Q: The target is a predicted DNA-binding protein with an XRE-type HTH domain, from Shimia gijangensis: MKLKALTAGQINSIIEDLHLSQNQAAELLSVSPETLTNLKTGKLFEFSLDALLGFMIKLGLDVEIIFTPTSDDQRPSYFVTVENKKTKVAT

The starting minibinder is: PGVTITIRAYPRSDDRPPRFRITALDPGGRVIKSIRLRNPTEERIRRAFEEAFEAVLEEARRRRS

Predicted complex (target, then binder):
Amino acid sequence: MKLKALTAGQINSIIEDLHLSQNQAAELLSVSPETLTNLKTGKLFEFSLDALLGFMIKLGLDVEIIFTPTSDDQRPSYFVTVENKKTKVAT
Amino acid sequence: PGVTITIRAYPRSDDRPPRFRITALDPGGRVIKSIRLRNPTEERIRRAFEEAFEAVLEEARRRRS
């Protein structure tokens, strides 16, 4: 849940930064308007992490994921960032 | 399991297809798995994520034995 929430938050931020209408965002992500509303309101039970990462790809982003072991059963850490936020939407 | 997951997204400045990269590291910073995909489907993303996660867990088990 935590990793999905962080990922969805970045996706929502990108959609807002691109000034996409509800219909434009739904079309770009190939989802229904209802599904987009669930994404925007944090109702993430219907979304897998791979679906959310797929949304980043559809938004025109390159995505890098890095797995690093933590020492000796320390709590998992999750970081989700968008670099250089001032670029145009890729097609 | 103690794994750090970092996701970085990079807006593209050109028209090339989106790239997707997963890298699994050992505690010393060596790459134990690297997967690169070009404009991947959801399913390919899932399989790559699982494969890299398993590689990290396998390395952790090896160190304990």
């Amino acid at each position: 849940m935590k990793l999905k929430a962080l990922t969805a938050g970045q996706i929502n931020s990108i959609i807002e930064d691109l000034h996409l209408s509800q219909n434009q965002a739904a079309e770009l992500l190939s989802v229904s308007p209802e599904t987009l509303t669930n994404l925007k309101t944090g109702k993430l039970f219907e979304f897998s992490l791979d679906a959310l990462l797929g949304f980043m790809i559809k938004l025109g982003l390159d995505v890098e994921i890095i797995f690093t072991p933590t020492s000796d059963d320390q709590r998992p850490s999750y970081f989700v960032t968008v670099e250089n936020k001032k670029t145009k939407v890729a097609t | 399991p103690g794994v750090t997951i970092t996701i970085r997204a990079y807006p593209r400045s050109d028209d090339r297809p989106p790239r997707f990269r997963i890298t699994a590291l050992d505690p010393g910073g060596r790459v134990i798995k690297s997967i690169r995909l070009r404009n991947p489907t959801e399913e390919r993303i899932r399989r790559a994520f699982e494969e890299a996660f398993e590689a990290v867990l396998e390395e952790a088990r090896r160190r304990r034995s």

How does it sit?

A: Binder strand 1 runs between two target strands, pairing with residues 62–70 and 77–83. Strand 2 also pairs with the former, and the helix lies against target L49, D50 and F67. All structures and effects on binding here are model predictions, untested by experiment.

Q: What does I7W/R19N do?

A: Binder I7 nestles among target L3, L53, I65 and V80, while R19 makes backbone bonds with target D62 and V63. The variant is a large predicted loss. N19 still pairs with V63, but W7 loses its backbone bonds to target F79 and T81, suggesting that its bulk pries the strands apart.

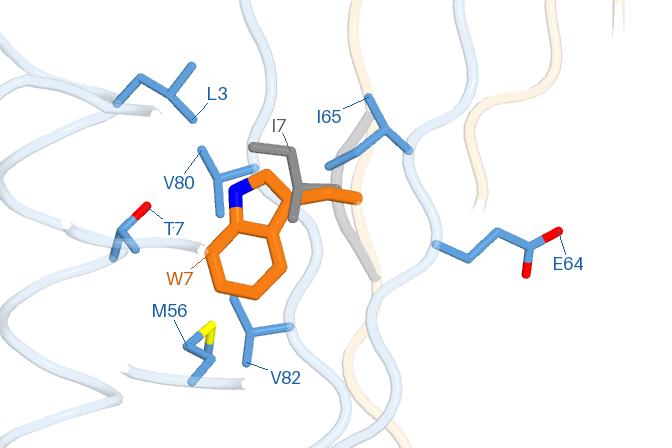
I7W near target L3, I65 and V80, with the old side chain gray, the new one orange and target residues blue. Only one of the repeated predictions is pictured each time, with dashes for its possible hydrogen bonds; the text counts only contacts that most of the models share.

Q: And I7F/R8E?

A: Next to I7, binder R8 pairs with the backbone of target E64. Again the predicted loss is large. F7 keeps its contacts, but E8 puts a negative charge beside E64. Repulsion, ring bulk or both may be responsible.

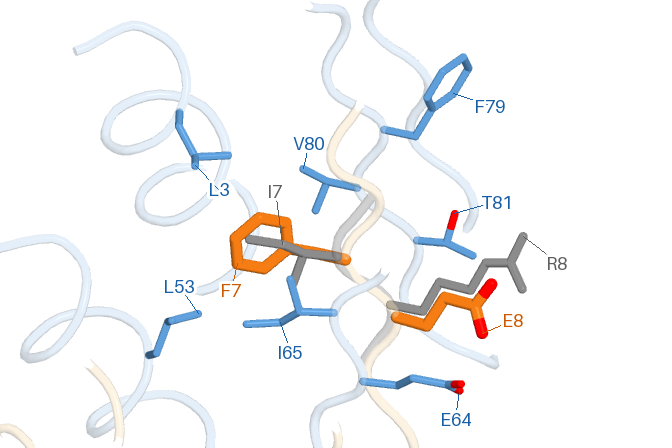
I7F/R8E with target L3, L53, E64 and I65.

Q: What about Y10F/V56A?

A: Binder Y10 touches target D62 and E83 and hydrogen-bonds to E64; binder V56 meets target F67 and P69. A predicted gain makes this the incumbent, the design that further mutations build on. F10 loses the E64 bond, A56 recedes, and binder R8 forms salt bridges with target E64 and E83. Removing the hydroxyl may free E64 for arginine, though neither mutation is isolated.

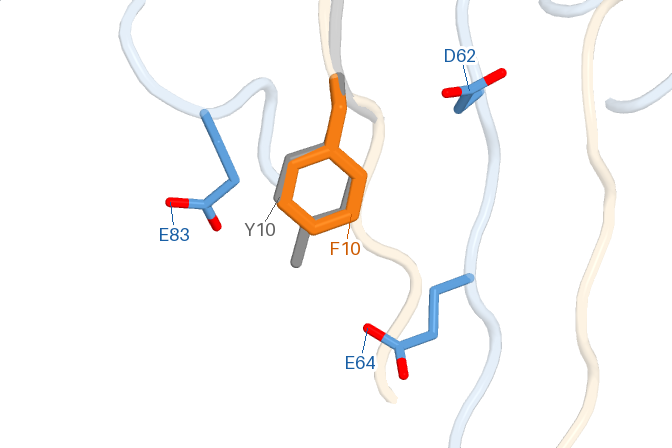
Y10F beside target D62, E64 and E83.

Q: How does I22L/F49M fare?

A: Both binder residues touch target I65 and F67, and F49 also reaches target L49. Predicted binding is about level, so the incumbent stays. The replacements keep those contacts, with M49 adding target L53, so other hydrophobic shapes apparently fit.

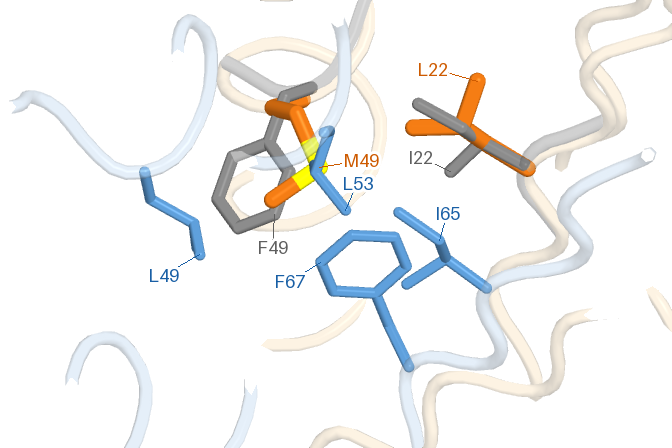
I22L/F49M among target L49, L53, I65 and F67.

Q: And V3D/R16N?

A: Binder V3 rests on target F67, and R16 forms a salt bridge with target D62. A large predicted loss follows. D3 shifts toward target T70 and P76, and N16 has no lasting partner. Giving up either the hydrophobic contact or the charge pair could explain it.

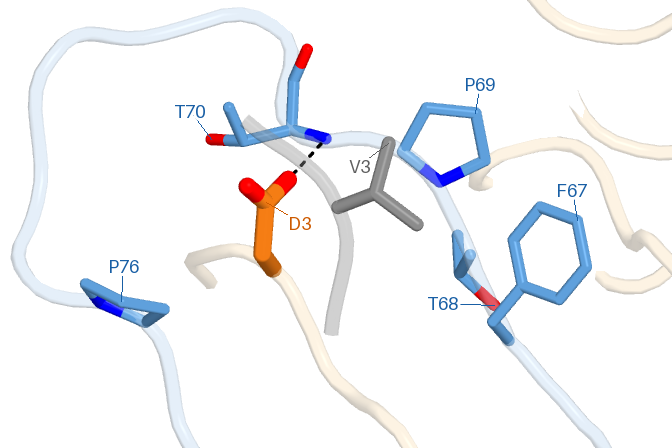
V3D near target F67, T70 and P76.

Q: What happens with R8A/A24L?

A: Binder R8 bridges target E64 and E83, while A24 grazes target F67. This brings a large predicted loss. L24 gains contact with F67, but A8 cannot form salt bridges, which is probably the greater cost.

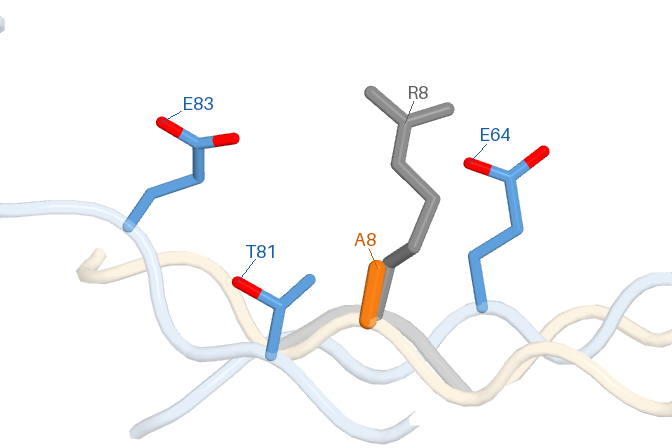
R8A with target E64, T81 and E83.

Q: And R19Y/I22L?

A: Binder R19 holds target D62 and V63 through its backbone; I22 touches target I65 and F67. The prediction hardly moves. L22 keeps its partners, and Y19 hydrogen-bonds to target E64 while binder R8 loses its bridge there, perhaps an even trade.

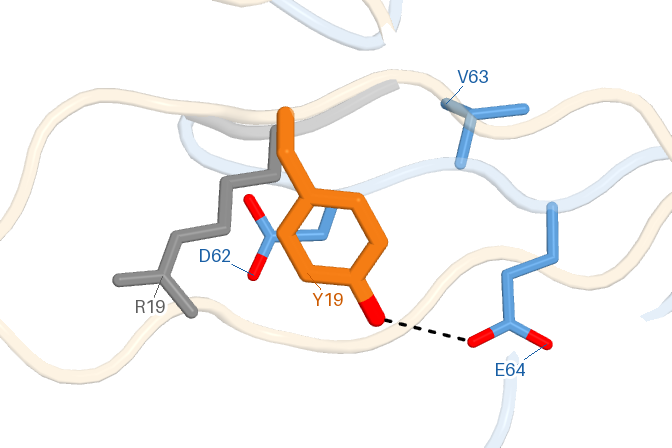
R19Y beside target D62, V63 and E64.

Q: What does I7V/R12H do?

A: Binder I7 fills its hydrophobic pocket, and R12 lies against target G60 and D62. The predicted loss is large. V7 no longer reaches target L3 or L53, and H12 trades D62 for target L61. An underfilled pocket is plausible, though the loop mutation may contribute.

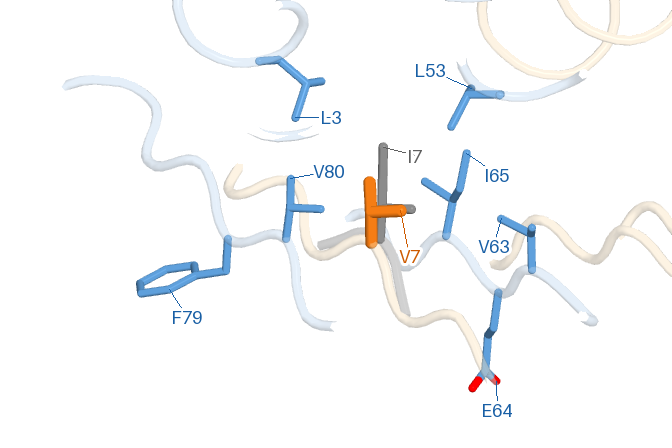
I7V among target L3, L53, I65 and V80.

Q: How about G2A/F20W?

A: Binder G2 pairs with target T70; F20 contacts target L53, I57, V63 and I65. The result is a predicted loss. A2 adds target P76 and W20 adds target M56 and L61, but binder I7 loses L3 and L53. The larger ring may crowd it out.

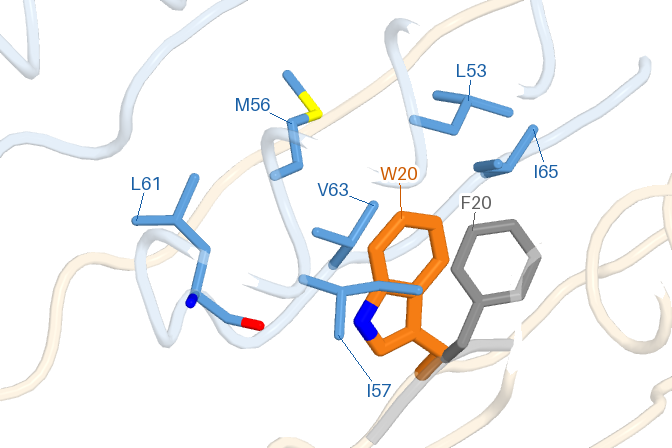
F20W near target L53, M56, I57 and L61.

Q: And E42D/A60E?

A: Binder E42 touches target S48 and A51 and sits near the like-charged D50; A60 meets target P69. Predicted binding is essentially unchanged. D42 remains beside D50, and E60 approaches another acid, target D72. The contacts don't explain this tolerance.

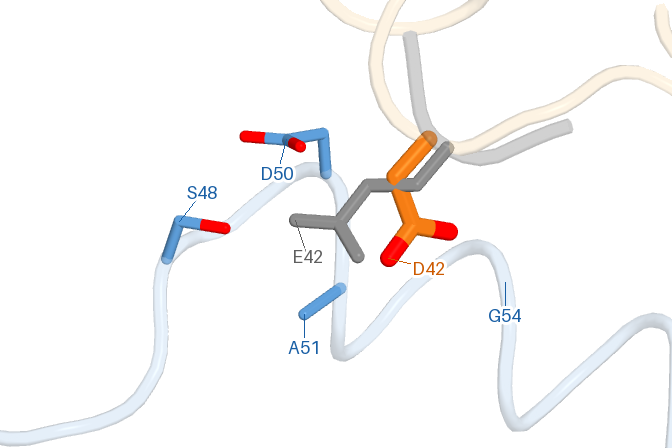
E42D with target S48, D50 and A51.

Q: What comes of T23I/A52G?

A: Binder T23 makes backbone bonds with target I65 and F67, and A52 leans on F67. This is a predicted gain and becomes the incumbent. G52 scarcely reaches F67, while I23 keeps the pairing and adds contact with target E64 and I66. That extra packing from a strand-favoring residue may help, though the mutations come together.

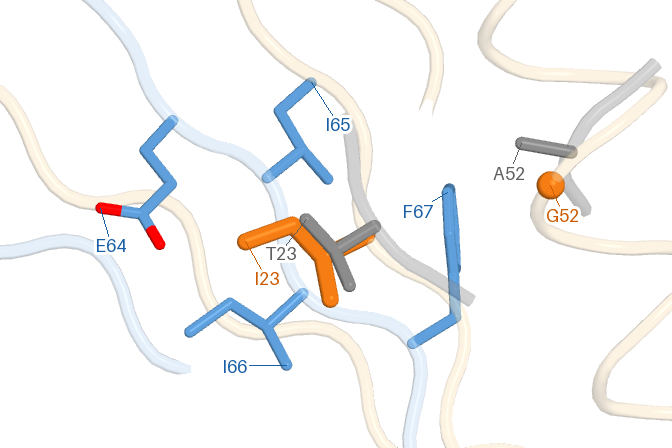
T23I/A52G along target E64, I65, I66 and F67.

Q: And E42D/F49H?

A: Binder E42 sits by target D50 and A51; F49 covers target L49, I65 and F67. A predicted loss results. D42 withdraws, and H49 hydrogen-bonds to D50 but leaves I65. Since E42D is tolerated in another variant, a polar ring on this hydrophobic patch is the likelier cause.

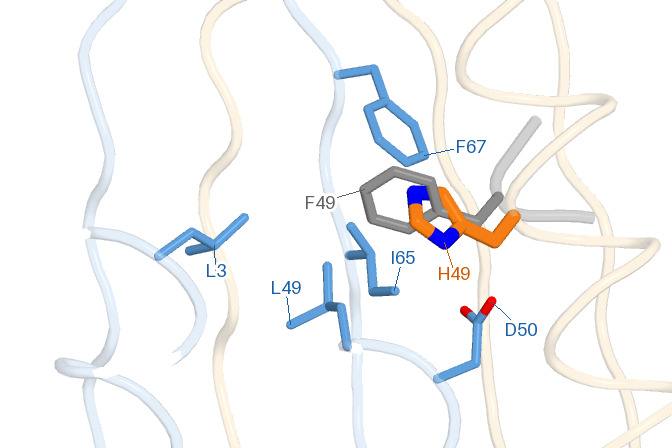
F49H near target L49, D50, I65 and F67.

Q: What about R21K/P27S?

A: Binder R21 forms a salt bridge with target E64, and P27 touches target P69. The predicted effect is neutral. K21 keeps the backbone pairing without the bridge, and S27 only skims P69, so both original side-chain contacts seem dispensable.

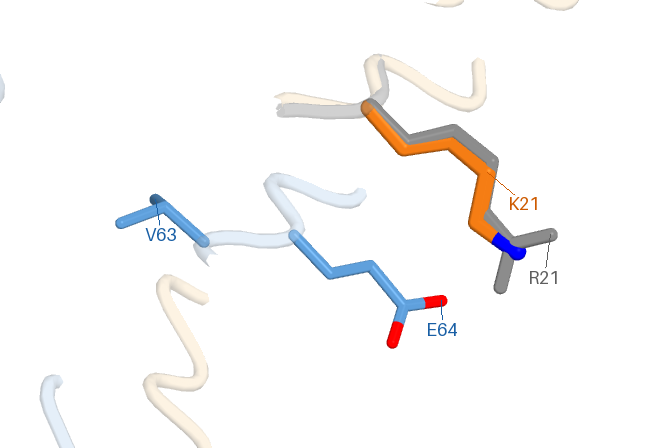
R21K beside target V63 and E64.

Q: How does R8Y/G52K fare?

A: Binder R8 bridges target E64 and E83; G52 just brushes target F67. It shows a large predicted loss. Y8 lies against target I66 and T81, and K52 finds no stable partner. The new packing probably cannot replace the salt bridges, although lysine may also hurt.

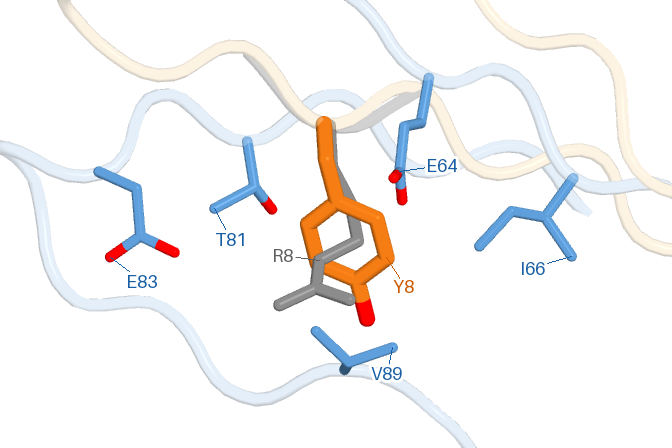
R8Y with target E64, I66, T81 and E83.

Q: And A9S/A24T?

A: Binder A9 tucks among target M56, L61 and V82, while A24 hardly meets target F67. The pair gives a large predicted loss. T24 gains contact with F67, but S9 loses M56, V82 and a backbone bond to target T81. A hydroxyl likely suits this nonpolar niche poorly.

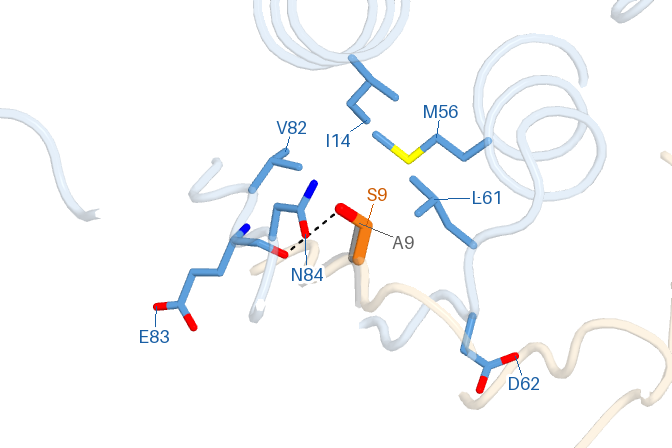
A9S among target M56, L61 and V82.

Q: What does I23D/R46M do?

A: Binder I23 touches target E64 and I66, and R46 touches target D50. Predicted binding holds steady, and the incumbent stays. M46 keeps its contact; D23 retains backbone pairing but loses the packing and sits near the negative E64. The contacts don't explain this, which cautions against crediting I23 alone earlier.

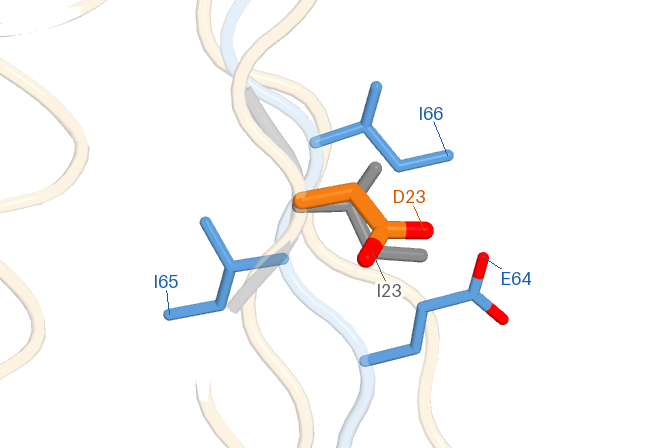
I23D beside target E64, I65 and I66.

Q: And F20V/R64A?

A: Binder F20 contacts target L53, I57, V63 and I65; R64 forms a salt bridge with target D72. The variant yields a predicted gain and takes over as incumbent. V20 keeps only I57 and A64 loses the bridge, but binder R12 gains hydrogen bonds to the target backbone at I57 and L61. Less bulk at 20 may let that loop settle, though R64A could contribute.

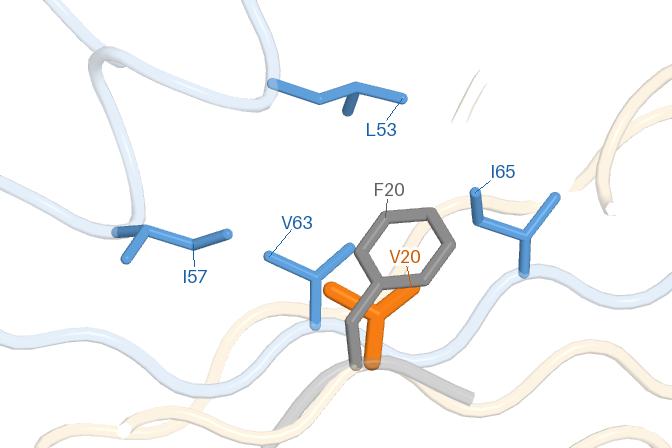
F20V with target L53, I57, V63 and I65.

Q: What about A9Y/R19G?

A: Binder A9 occupies the niche of target M56, L61 and V82; R19 bonds to target D62 and V63. The outcome is a large predicted loss. G19 keeps those bonds. Y9 reaches target T7 but loses L61 and the T81 pairing, and binder I7 leaves target V80. Tyrosine seems too big, and glycine may loosen strand 2.

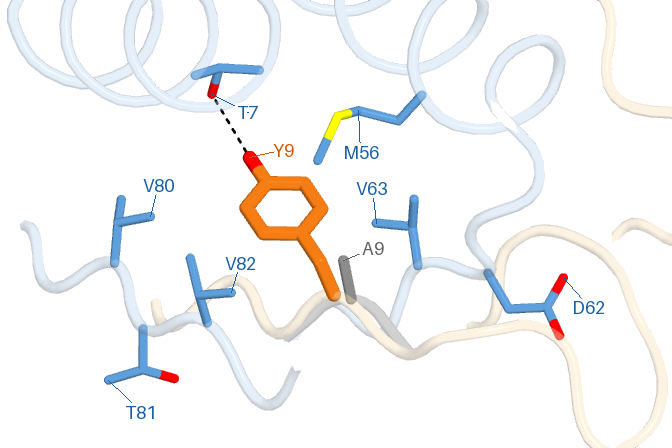
A9Y near target T7, M56, T81 and V82.

Q: Which design is best overall?

A: The incumbent carrying Y10F/F20V/T23I/A52G/V56A/R64A, a large predicted gain over the start, with a confidently modelled interface: PGVTITIRAFPRSDDRPPRVRIIALDPGGRVIKSIRLRNPTEERIRRAFEEGFEAALEEARRRAS

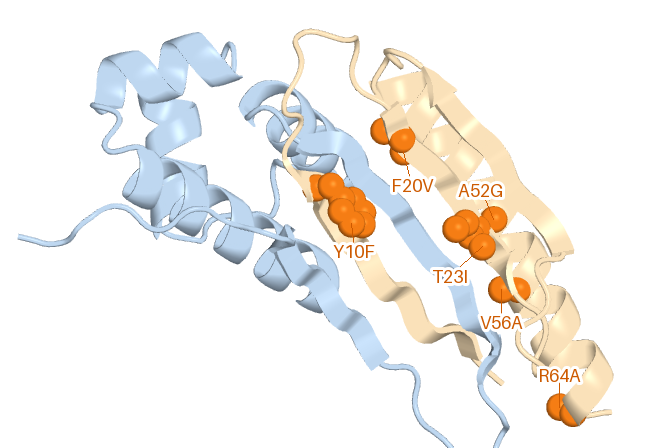
The final complex, with the target pale blue, the binder pale orange and mutated side chains as orange spheres.

Q: What does this target want from a binder?

A: The predictions favor strands that pair with the target's backbone, supported by closely fitting side chains. Because the mutations come in pairs, each preference is an inference. On the binder, these are isoleucine at 7 and alanine at 9 for the hydrophobic pockets, arginine at 8 for target E64 and E83, and phenylalanine beside it at 10. Nonpolar residues suit binder positions 3, 22 and 49 around target F67. A modest side chain suits 20, with loop arginines 12 and 16 near target D62.

The predictions disfavor resizing binder residue 7, adding bulk or polarity at 9, removing the positive charge at 8, enlarging 20, or placing polar groups at 3 or 49.